Side-chain changes in a minibinder against HPr

Our target is the phosphocarrier protein HPr from Bacillota, with this sequence: MIKKELKITNDMGLHARPAAIFIQHANKYKSNILISKENSTVNAKSIMGVMALSVGNGDEIVLKADGEDEKEAMDDLMNLLEEGLAKLS

The minibinder starts from this sequence: SKKEQEELKALVIELLKMRSRAAIAQDSKDFRKDHLPKLGADAKRKAKVILNKHEAVINNDSLPYDERIERLAQLFVDLTMVLQADKASRQ

A model of the two together, with the target as the first chain:
């Protein structure tokens, strides 16, 4: 199990189109993937779950990956959250 | 915008194809239990209507697969709009 924390710095956050792309990437992996904001934790593969978190600019989140491809999943999703989503507007 | 909604819908269609019908149904149950109560009154009302339609589409065995996916995707787009409006009203 790999756990990473980060602060969302892009002004789009994880809503609508950025969230859909994040979820698409999460669904590529066999690992269980959880994303948390404050007191809410959701399945990162769930459209409803991720949309409900309403992650925005300045929010701190925790990402957890647990499974056979947990390293690949964490690397992909962290790269996406830190750099990739800013280019999707 | 109409173009942005169609682009989101296309992405959601691909996401729904990646999840089983049982997983989609479970996601709906989780949202109703864990997230629906946290919404503002107007958003909660609108979200309930959308969730009821979503669950009816999930449970309609007579729909062709492609039509089920398309209807679910549109309902997800509708729900996203409600959630965005709710977040904006809380700022």
């Amino acid at each position: 199990m790999i756990k990473k924390e980060l602060k969302i710095t892009n002004d789009m956050g994880l809503h609508a189109r950025p969230a859909a792309i994040f979820i698409q990437h999460a669904n590529k992996y066999k690992s269980n993937i959880l994303i948390s904001k404050e007191n809410s934790t959701v399945n990162a593969k769930s459209i409803m779950g991720v949309m409900a978190l309403s992650v925005g600019n300045g929010d701190e989140i925790v990402l957890k990956a647990d499974g056979e491809d947990e390293k690949e999943a964490m690397d992909d999703l962290m790269n996406l959250l830190e750099e990739g989503l800013a280019k999707l507007s | 915008s109409k173009k942005e909604q169609e682009e989101l819908k296309a992405l959601v269609i691909e996401l729904l194809k990646m999840r089983s019908r049982a997983a989609i149904a479970q996601d709906s149950k989780d949202f109703r239990k864990d997230h629906l109560p946290k919404l503002g009154a107007d958003a909660k009302r609108k979200a309930k209507v959308i969730l009821n339609k979503h669950e009816a589409v999930i449970n309609n065995d007579s729909l062709p697969y492609d039509e089920r996916i398309e209807r679910l995707a549109q309902l997800f787009v509708d729900l996203t709009m409600v959630l965005q409006a709710d977040k904006a009203s809380r700022q």

Every structure and binding effect we discuss comes from computation, and none has been measured.

Let's begin with p.Glu4Asp and p.Phe31Ile in the binder. Glu4 has no steady contact with the target, while Phe31, in helix 2, rests against target Met48 and Ala52. Compared with the starting design, the predicted outcome is a loss. Ile31 touches target Met48 and Gly49 but misses Ala52, and binder Ser28 loses Met48. The smaller side chain may cover this patch less well, though we cannot separate the two changes.

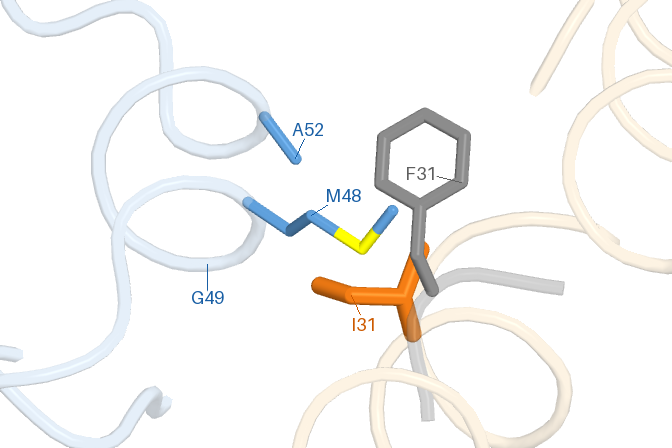
Here is p.Phe31Ile, with the old side chain gray, the new one orange, and target Met48, Gly49 and Ala52 blue. Dashes in these pictures mark polar contacts in a single prediction; only those that persist from model to model count as bonds in the text.

Now take p.Leu51Trp with p.Lys87Gln. Binder Leu51, in helix 3, touches target Met48, and Lys87, in helix 4, touches target Ser54. Predicted binding seems about level with the current lead, still our starting design. Gln87 keeps its partner, while Trp51 has no steady one, suggesting that the leucine's contact is dispensable. Neither change is kept.

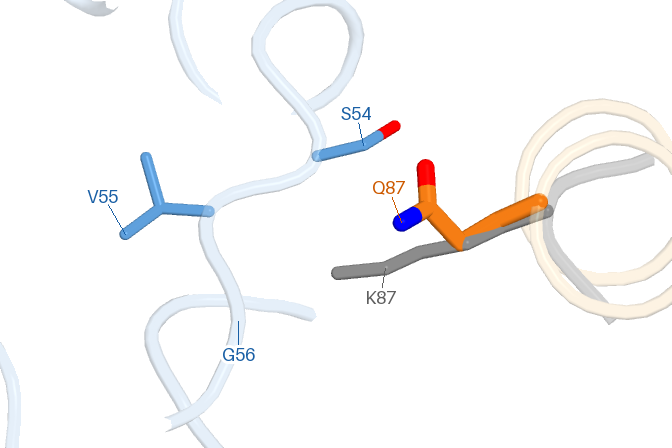
The change p.Lys87Gln appears with target Ser54, Val55 and Gly56.

What about p.Phe31Arg alone, replacing the ring that lies against target Met48 and Ala52? Binding-wise, this variant is predicted to be severely impaired. It cannot be placed reliably on the target, so we have no new contacts to read. Probably a charged side chain is a poor substitute on such a nonpolar patch, where it would have to shed water.

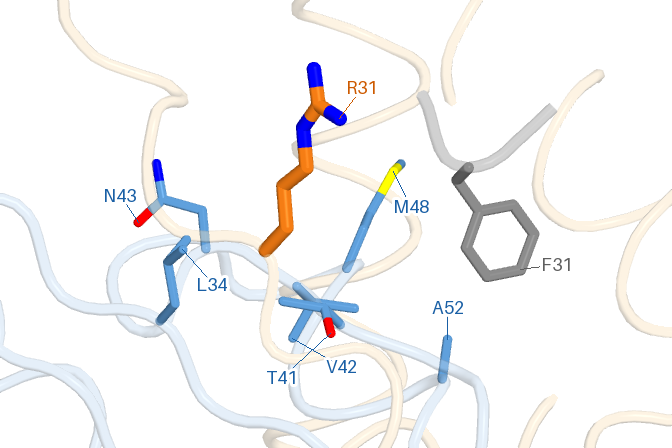
Laid onto the earlier design's pose, p.Phe31Arg appears with target Leu34, Thr41, Val42, Asn43, Met48 and Ala52.

Next come p.Asp27Leu and p.Leu83Met. Binder Asp27, in helix 2, sits against target Ser46, and Leu83, in helix 4, grazes target Met51 and Ala52. With both changes present, the binder's hold is expected to loosen greatly. Again, no trustworthy bound arrangement emerges. Losing a polar neighbor for the serine's hydroxyl could be costly, but either change might be responsible.

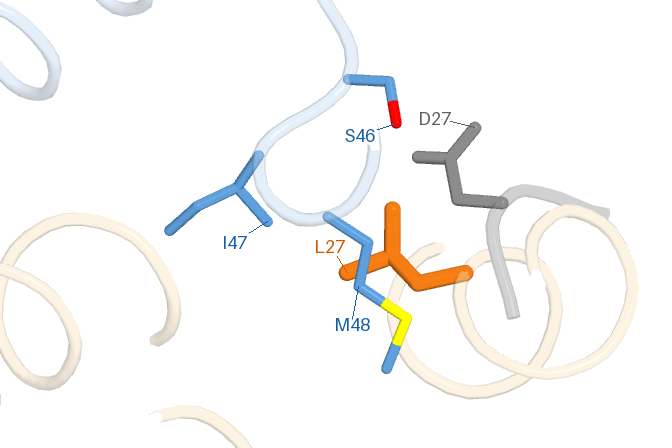
This view shows p.Asp27Leu with target Ser46, Ile47 and Met48.

Consider p.Val12Leu with p.Phe76Leu. Binder Val12, in helix 1, only just reaches target Ile47, while Phe76, in helix 4, meets both Ile47 and Met48. Here predicted affinity is greatly improved over the current lead. Leu12 now sits firmly against Ile47, and Leu76 keeps the ring's partners. More reach on one side and less bulk on the other may fit this hydrophobic ridge better, although neither change can take sole credit. This variant becomes the current lead.

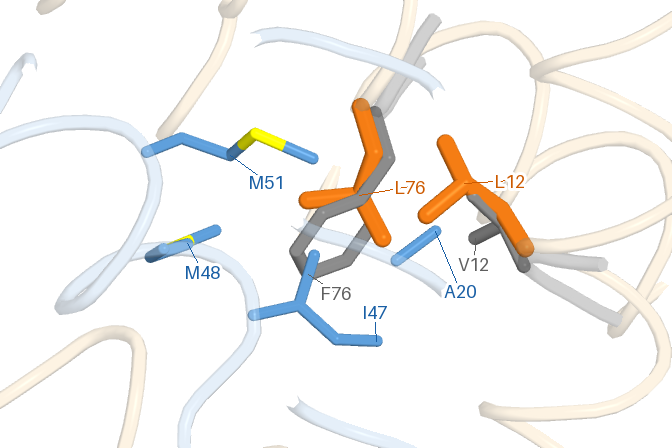
Both p.Phe76Leu and p.Val12Leu are drawn with target Ala20, Ile47, Met48 and Met51.

On that background we have p.Leu12Met and p.Leu83Gly. Binder Leu12 touches target Ile47, and Leu83 now lies against target Met51 and Ala52. The model says this pair weakens the interface. Met12 reaches both Ile47 and Met51, but Gly83 makes no lasting contact. Glycine removes a hydrophobic side chain and tends to destabilize helices, which may outweigh anything the methionine adds.

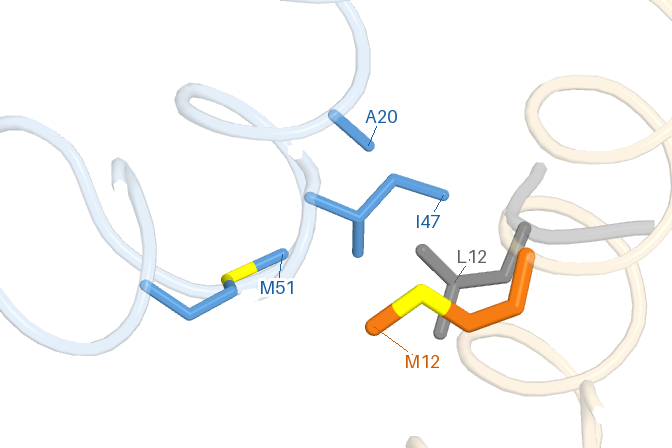
Here p.Leu12Met appears with target Ala20, Ile47 and Met51.

Now pair p.Asp27Leu with p.Gln84Ile. Binder Asp27 meets target Ser46, and Gln84, in helix 4, brushes target His15 and Ala16. Against the current lead, the computed binding outcome is a large loss. The binder's placement is too uncertain to assign contacts. Suspicion falls on the change at position 27, since it has now fared badly with different companions.

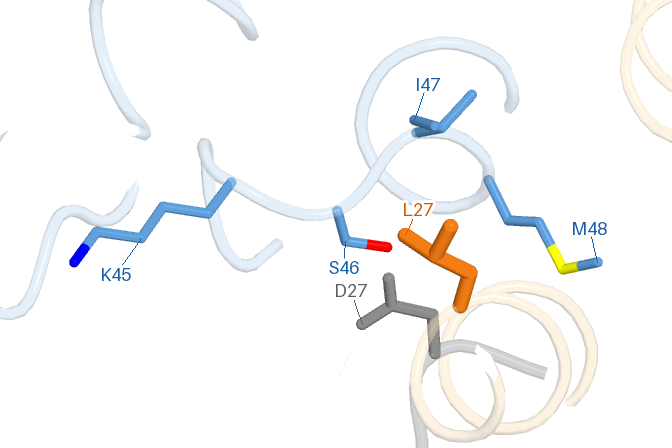
Overlaid on the earlier design's pose, p.Asp27Leu is shown with target Lys45, Ser46, Ile47 and Met48.

The change p.Asn60Asp falls in a binder loop, at a residue with no steady target contact. Modelled binding strength seems about the same as for the current lead. Asp60 finds no partner either, so the added negative charge is probably too far away to matter. We keep the asparagine.

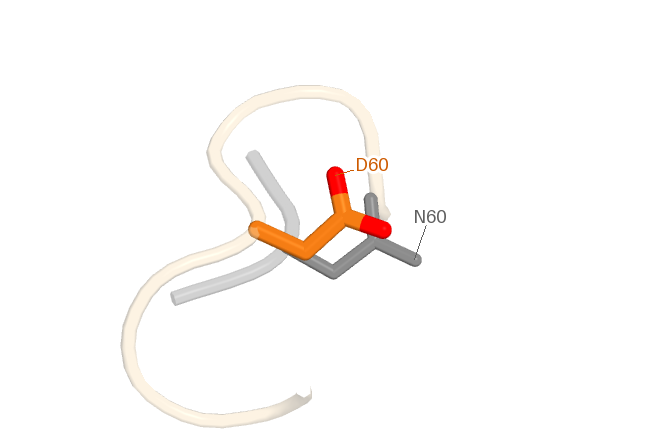
This is p.Asn60Asp, with no target residue near enough to draw.

Let's turn to p.Glu7Asn and p.Leu51Arg. Binder Glu7, in helix 1, lightly touches target Arg17, and Leu51 contacts target Met48. In predicted binding, this variant is essentially unchanged. Neither new residue holds a contact. Elsewhere, binder Asp27 gains a hydrogen bond to target Ser46 and binder Thr80 meets target Ala16, while binder Leu12 loses target Ile47. These shifts may offset one another, and position 51 again looks tolerant. The current lead stays.

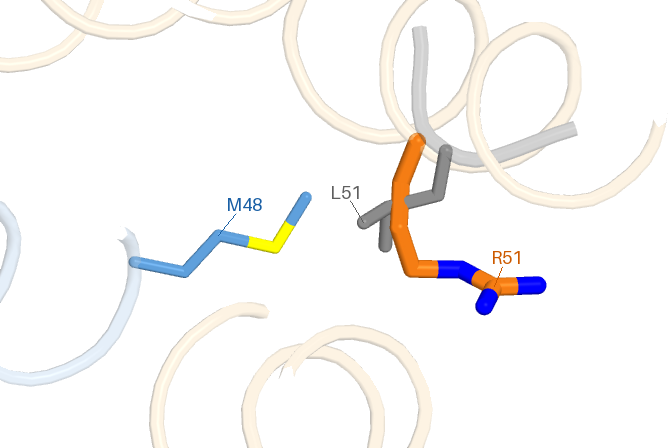
The change p.Leu51Arg is drawn with target Met48.

Next are p.Leu12Phe and p.Lys87His. Binder Leu12 rests on target Ile47. Binder Lys87 touches target Ser54 and hydrogen-bonds to its backbone, while lying near target Lys37. Provided both changes are present, the binder's hold is predicted to tighten. Phe12 spans target Ile47 and Met51, and His87 still touches Ser54, without the hydrogen bond or the neighboring like charges. Binder Arg19 also loses its hydrogen bond to the backbone of target Lys45. Broader hydrophobic contact, less repulsion or both may outweigh those lost bonds. We carry both changes forward.

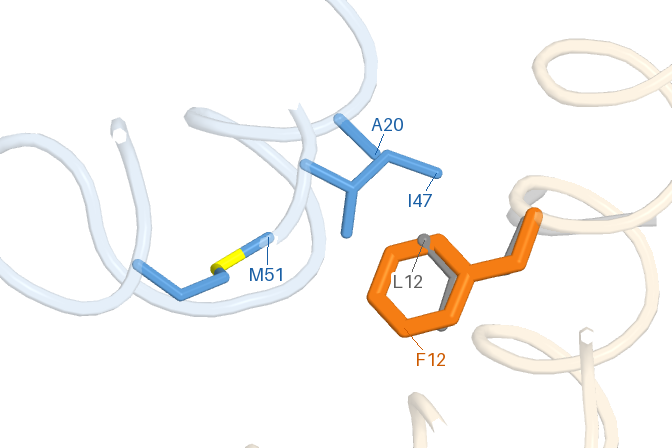
We see p.Leu12Phe with target Ala20, Ile47 and Met51.

What happens with p.Lys38Tyr? This lysine in the binder's helix 2 donates a hydrogen bond to target Ser40. Computed affinity is roughly retained from the current lead. Tyr38 has no steady contact, but binder Met18 reaches target Lys28 and binder Arg19 regains its backbone bond. The bond to Ser40 may be worth little, or those gains may compensate. The change is not kept.

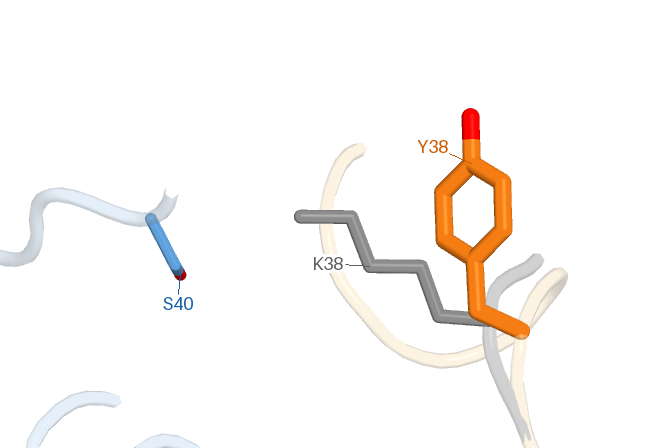
Here is p.Lys38Tyr with target Ser40.

Now consider p.Leu15Trp with p.Ser28Phe. Binder Leu15, in helix 1, sits among target Ala20, Ile23, Gln24 and Ile47, and Ser28, in helix 2, touches target Met48. The model says these changes weaken the interface sharply. Trp15 trades Ala20 and Gln24 for target Ser46 and a hydrogen bond to the Lys45 backbone, while Phe28 stays on Met48. Binder Leu16, Arg19 and Asp27 lose their contacts with target Ile47, Lys45 and Ser46, respectively. One or both rings may be wedging their neighbors away.

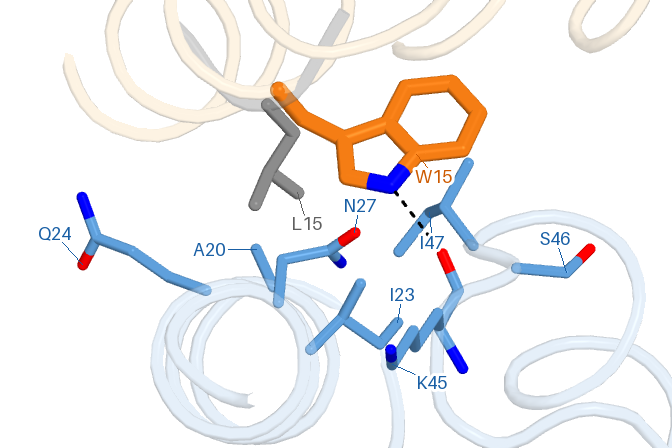
This view shows p.Leu15Trp with target Ala20, Ile23, Gln24, Asn27, Lys45, Ser46 and Ile47.

Another variant combines p.Leu8Phe and p.Leu83Arg. Binder Leu8, in helix 1, meets target Ala16, and Leu83 meets target Met51. With the current lead as our comparison, the predicted outcome is a heavy loss. Phe8 keeps its partner, but Arg83 leaves Met51 and hydrogen-bonds to target Ser54, which binder His87 no longer touches. A polar bond plausibly fails to repay the lost hydrophobic contact, though extra bulk at position 8 may contribute.

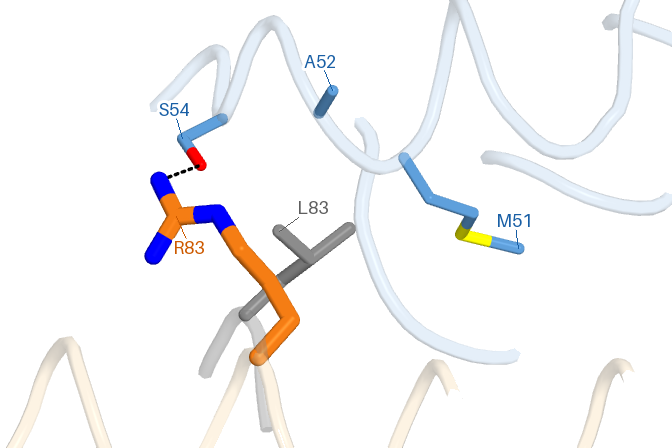
The change p.Leu83Arg appears with target Met51, Ala52 and Ser54.

Take the neighbors p.Leu15Phe and p.Leu16Phe. Both binder leucines contact target Ile47, and Leu15 also meets target Ala20, Ile23 and Gln24. Predicted binding strength seems far lower than for the current lead. Phe15 retains only Ile23 and Ile47, and Phe16 loses steady contact. As with tryptophan, a ring at position 15 appears to fit poorly beside the target helix, although again it is not tested alone.

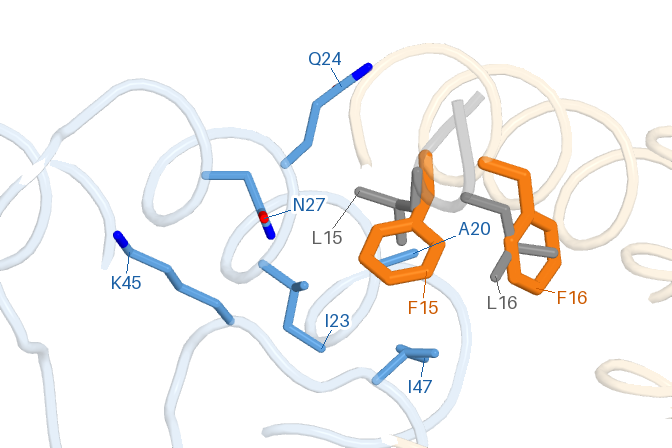
Both p.Leu15Phe and p.Leu16Phe are shown with target Ala20, Ile23, Gln24, Asn27, Lys45 and Ile47.

We move to p.Glu14Lys and p.Leu75Tyr, in binder helices 1 and 4, where neither original residue consistently touches the target. Binding-wise, the variant is modelled as much the same. Binder Arg19 recovers its backbone bond, but the new side chains also stay out of contact, which probably explains their small effect. Neither is carried forward.

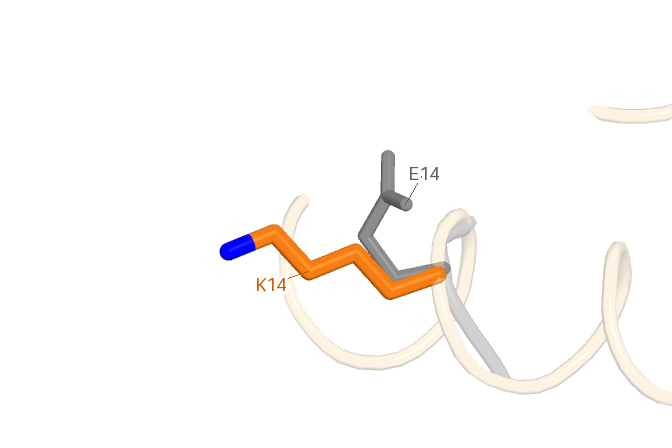
This is p.Glu14Lys, with no target residue close enough to show.

Now try p.Leu15Ile by itself, at the binder position surrounded by target Ala20, Ile23, Gln24 and Ile47. With this change present, the binder's hold is expected to tighten. Ile15 keeps all those partners. Meanwhile, binder Met18 reaches target Lys28, binder Arg19 bonds to the backbone of target Lys45, and binder Thr80 meets target Met51. Isoleucine matches leucine in size but branches closer to the backbone, which may help the surrounding surfaces settle together. This becomes the current lead.

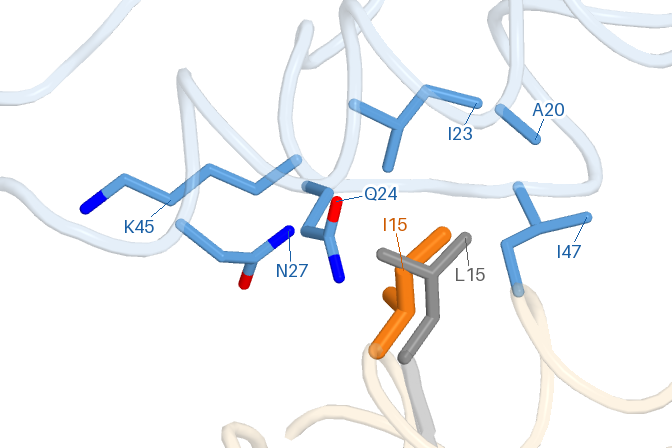
Here p.Leu15Ile appears with target Ala20, Ile23, Gln24, Asn27, Lys45 and Ile47.

Next we have p.Asp27Leu with p.Leu83Val. Binder Asp27 lies against target Ser46, and Leu83 against target Met51 and Ala52. Computed affinity is greatly diminished versus the current lead. Leu27 still touches Ser46, but Val83 only skims target Met51, Ala52 and Ser54. Binder Arg19 loses target Asn27 and its bond to Lys45, and binder Ser28 loses target Met48. Lost polarity at position 27 and shorter reach at 83 could both matter.

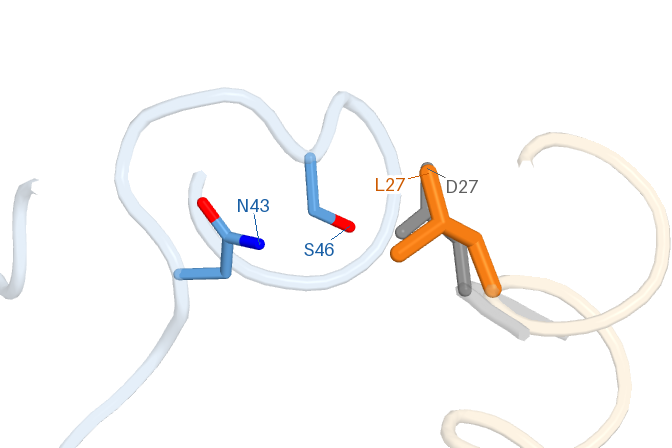
The change p.Asp27Leu is drawn with target Asn43 and Ser46.

Consider p.Glu14Tyr, at a binder residue that now makes glancing contact with target Gln24. The model says this leaves the interface about as strong as before. Tyr14 lies against Gln24, and binder Leu11 picks up target Arg17. Those added contacts bring no clear benefit, perhaps because they are peripheral, so we keep the glutamate.

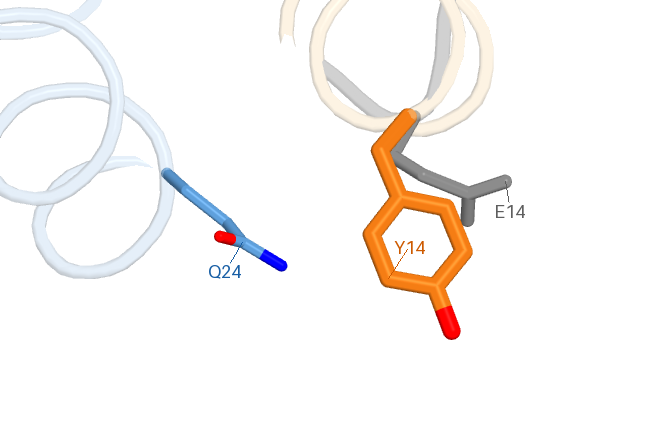
We see p.Glu14Tyr with target Gln24.

The best design overall therefore carries p.Val12Phe, p.Leu15Ile, p.Phe76Leu and p.Lys87His relative to the start. It is predicted to bind far better than the starting design, and its interface is modelled with confidence.

Here is its sequence: SKKEQEELKALFIEILKMRSRAAIAQDSKDFRKDHLPKLGADAKRKAKVILNKHEAVINNDSLPYDERIERLAQLLVDLTMVLQADHASRQ

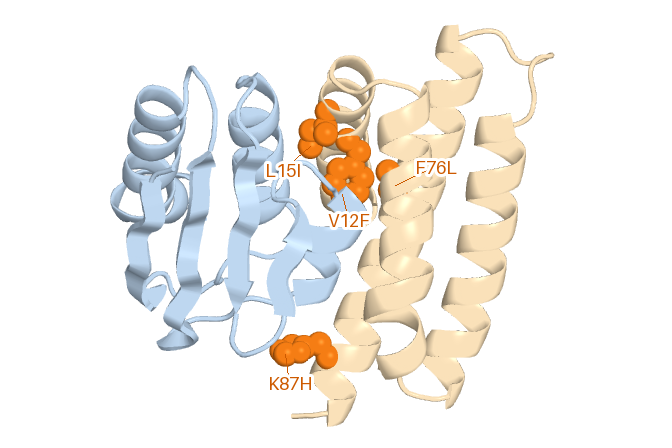
The whole final complex shows the target in pale blue, the binder in pale orange, and side chains that differ from the start as orange spheres.

So what does HPr want from a binder? The predictions favor well-fitted hydrophobic cover over target Ile47, Met48, Met51 and Ala52. In the binder, that means phenylalanine at positions 12 and 31 and leucine at 76 and 83, although the evidence for 12, 76 and 83 comes from paired changes. At binder position 15, they favor isoleucine, tucked between target Ile47 and the helix bearing Ala20, Ile23 and Gln24.

Around that core, the favored design keeps polar residues: Asp27 beside target Ser46, Arg19 hydrogen-bonded to target Asn27 and the Lys45 backbone, and His87 against target Ser54. Binder positions 14, 38, 51 and 60 tolerate the replacements tried. The predictions argue against arginine at binder position 31 and, less directly, against leucine at 27, aromatic bulk around 15, and short or charged side chains at 83.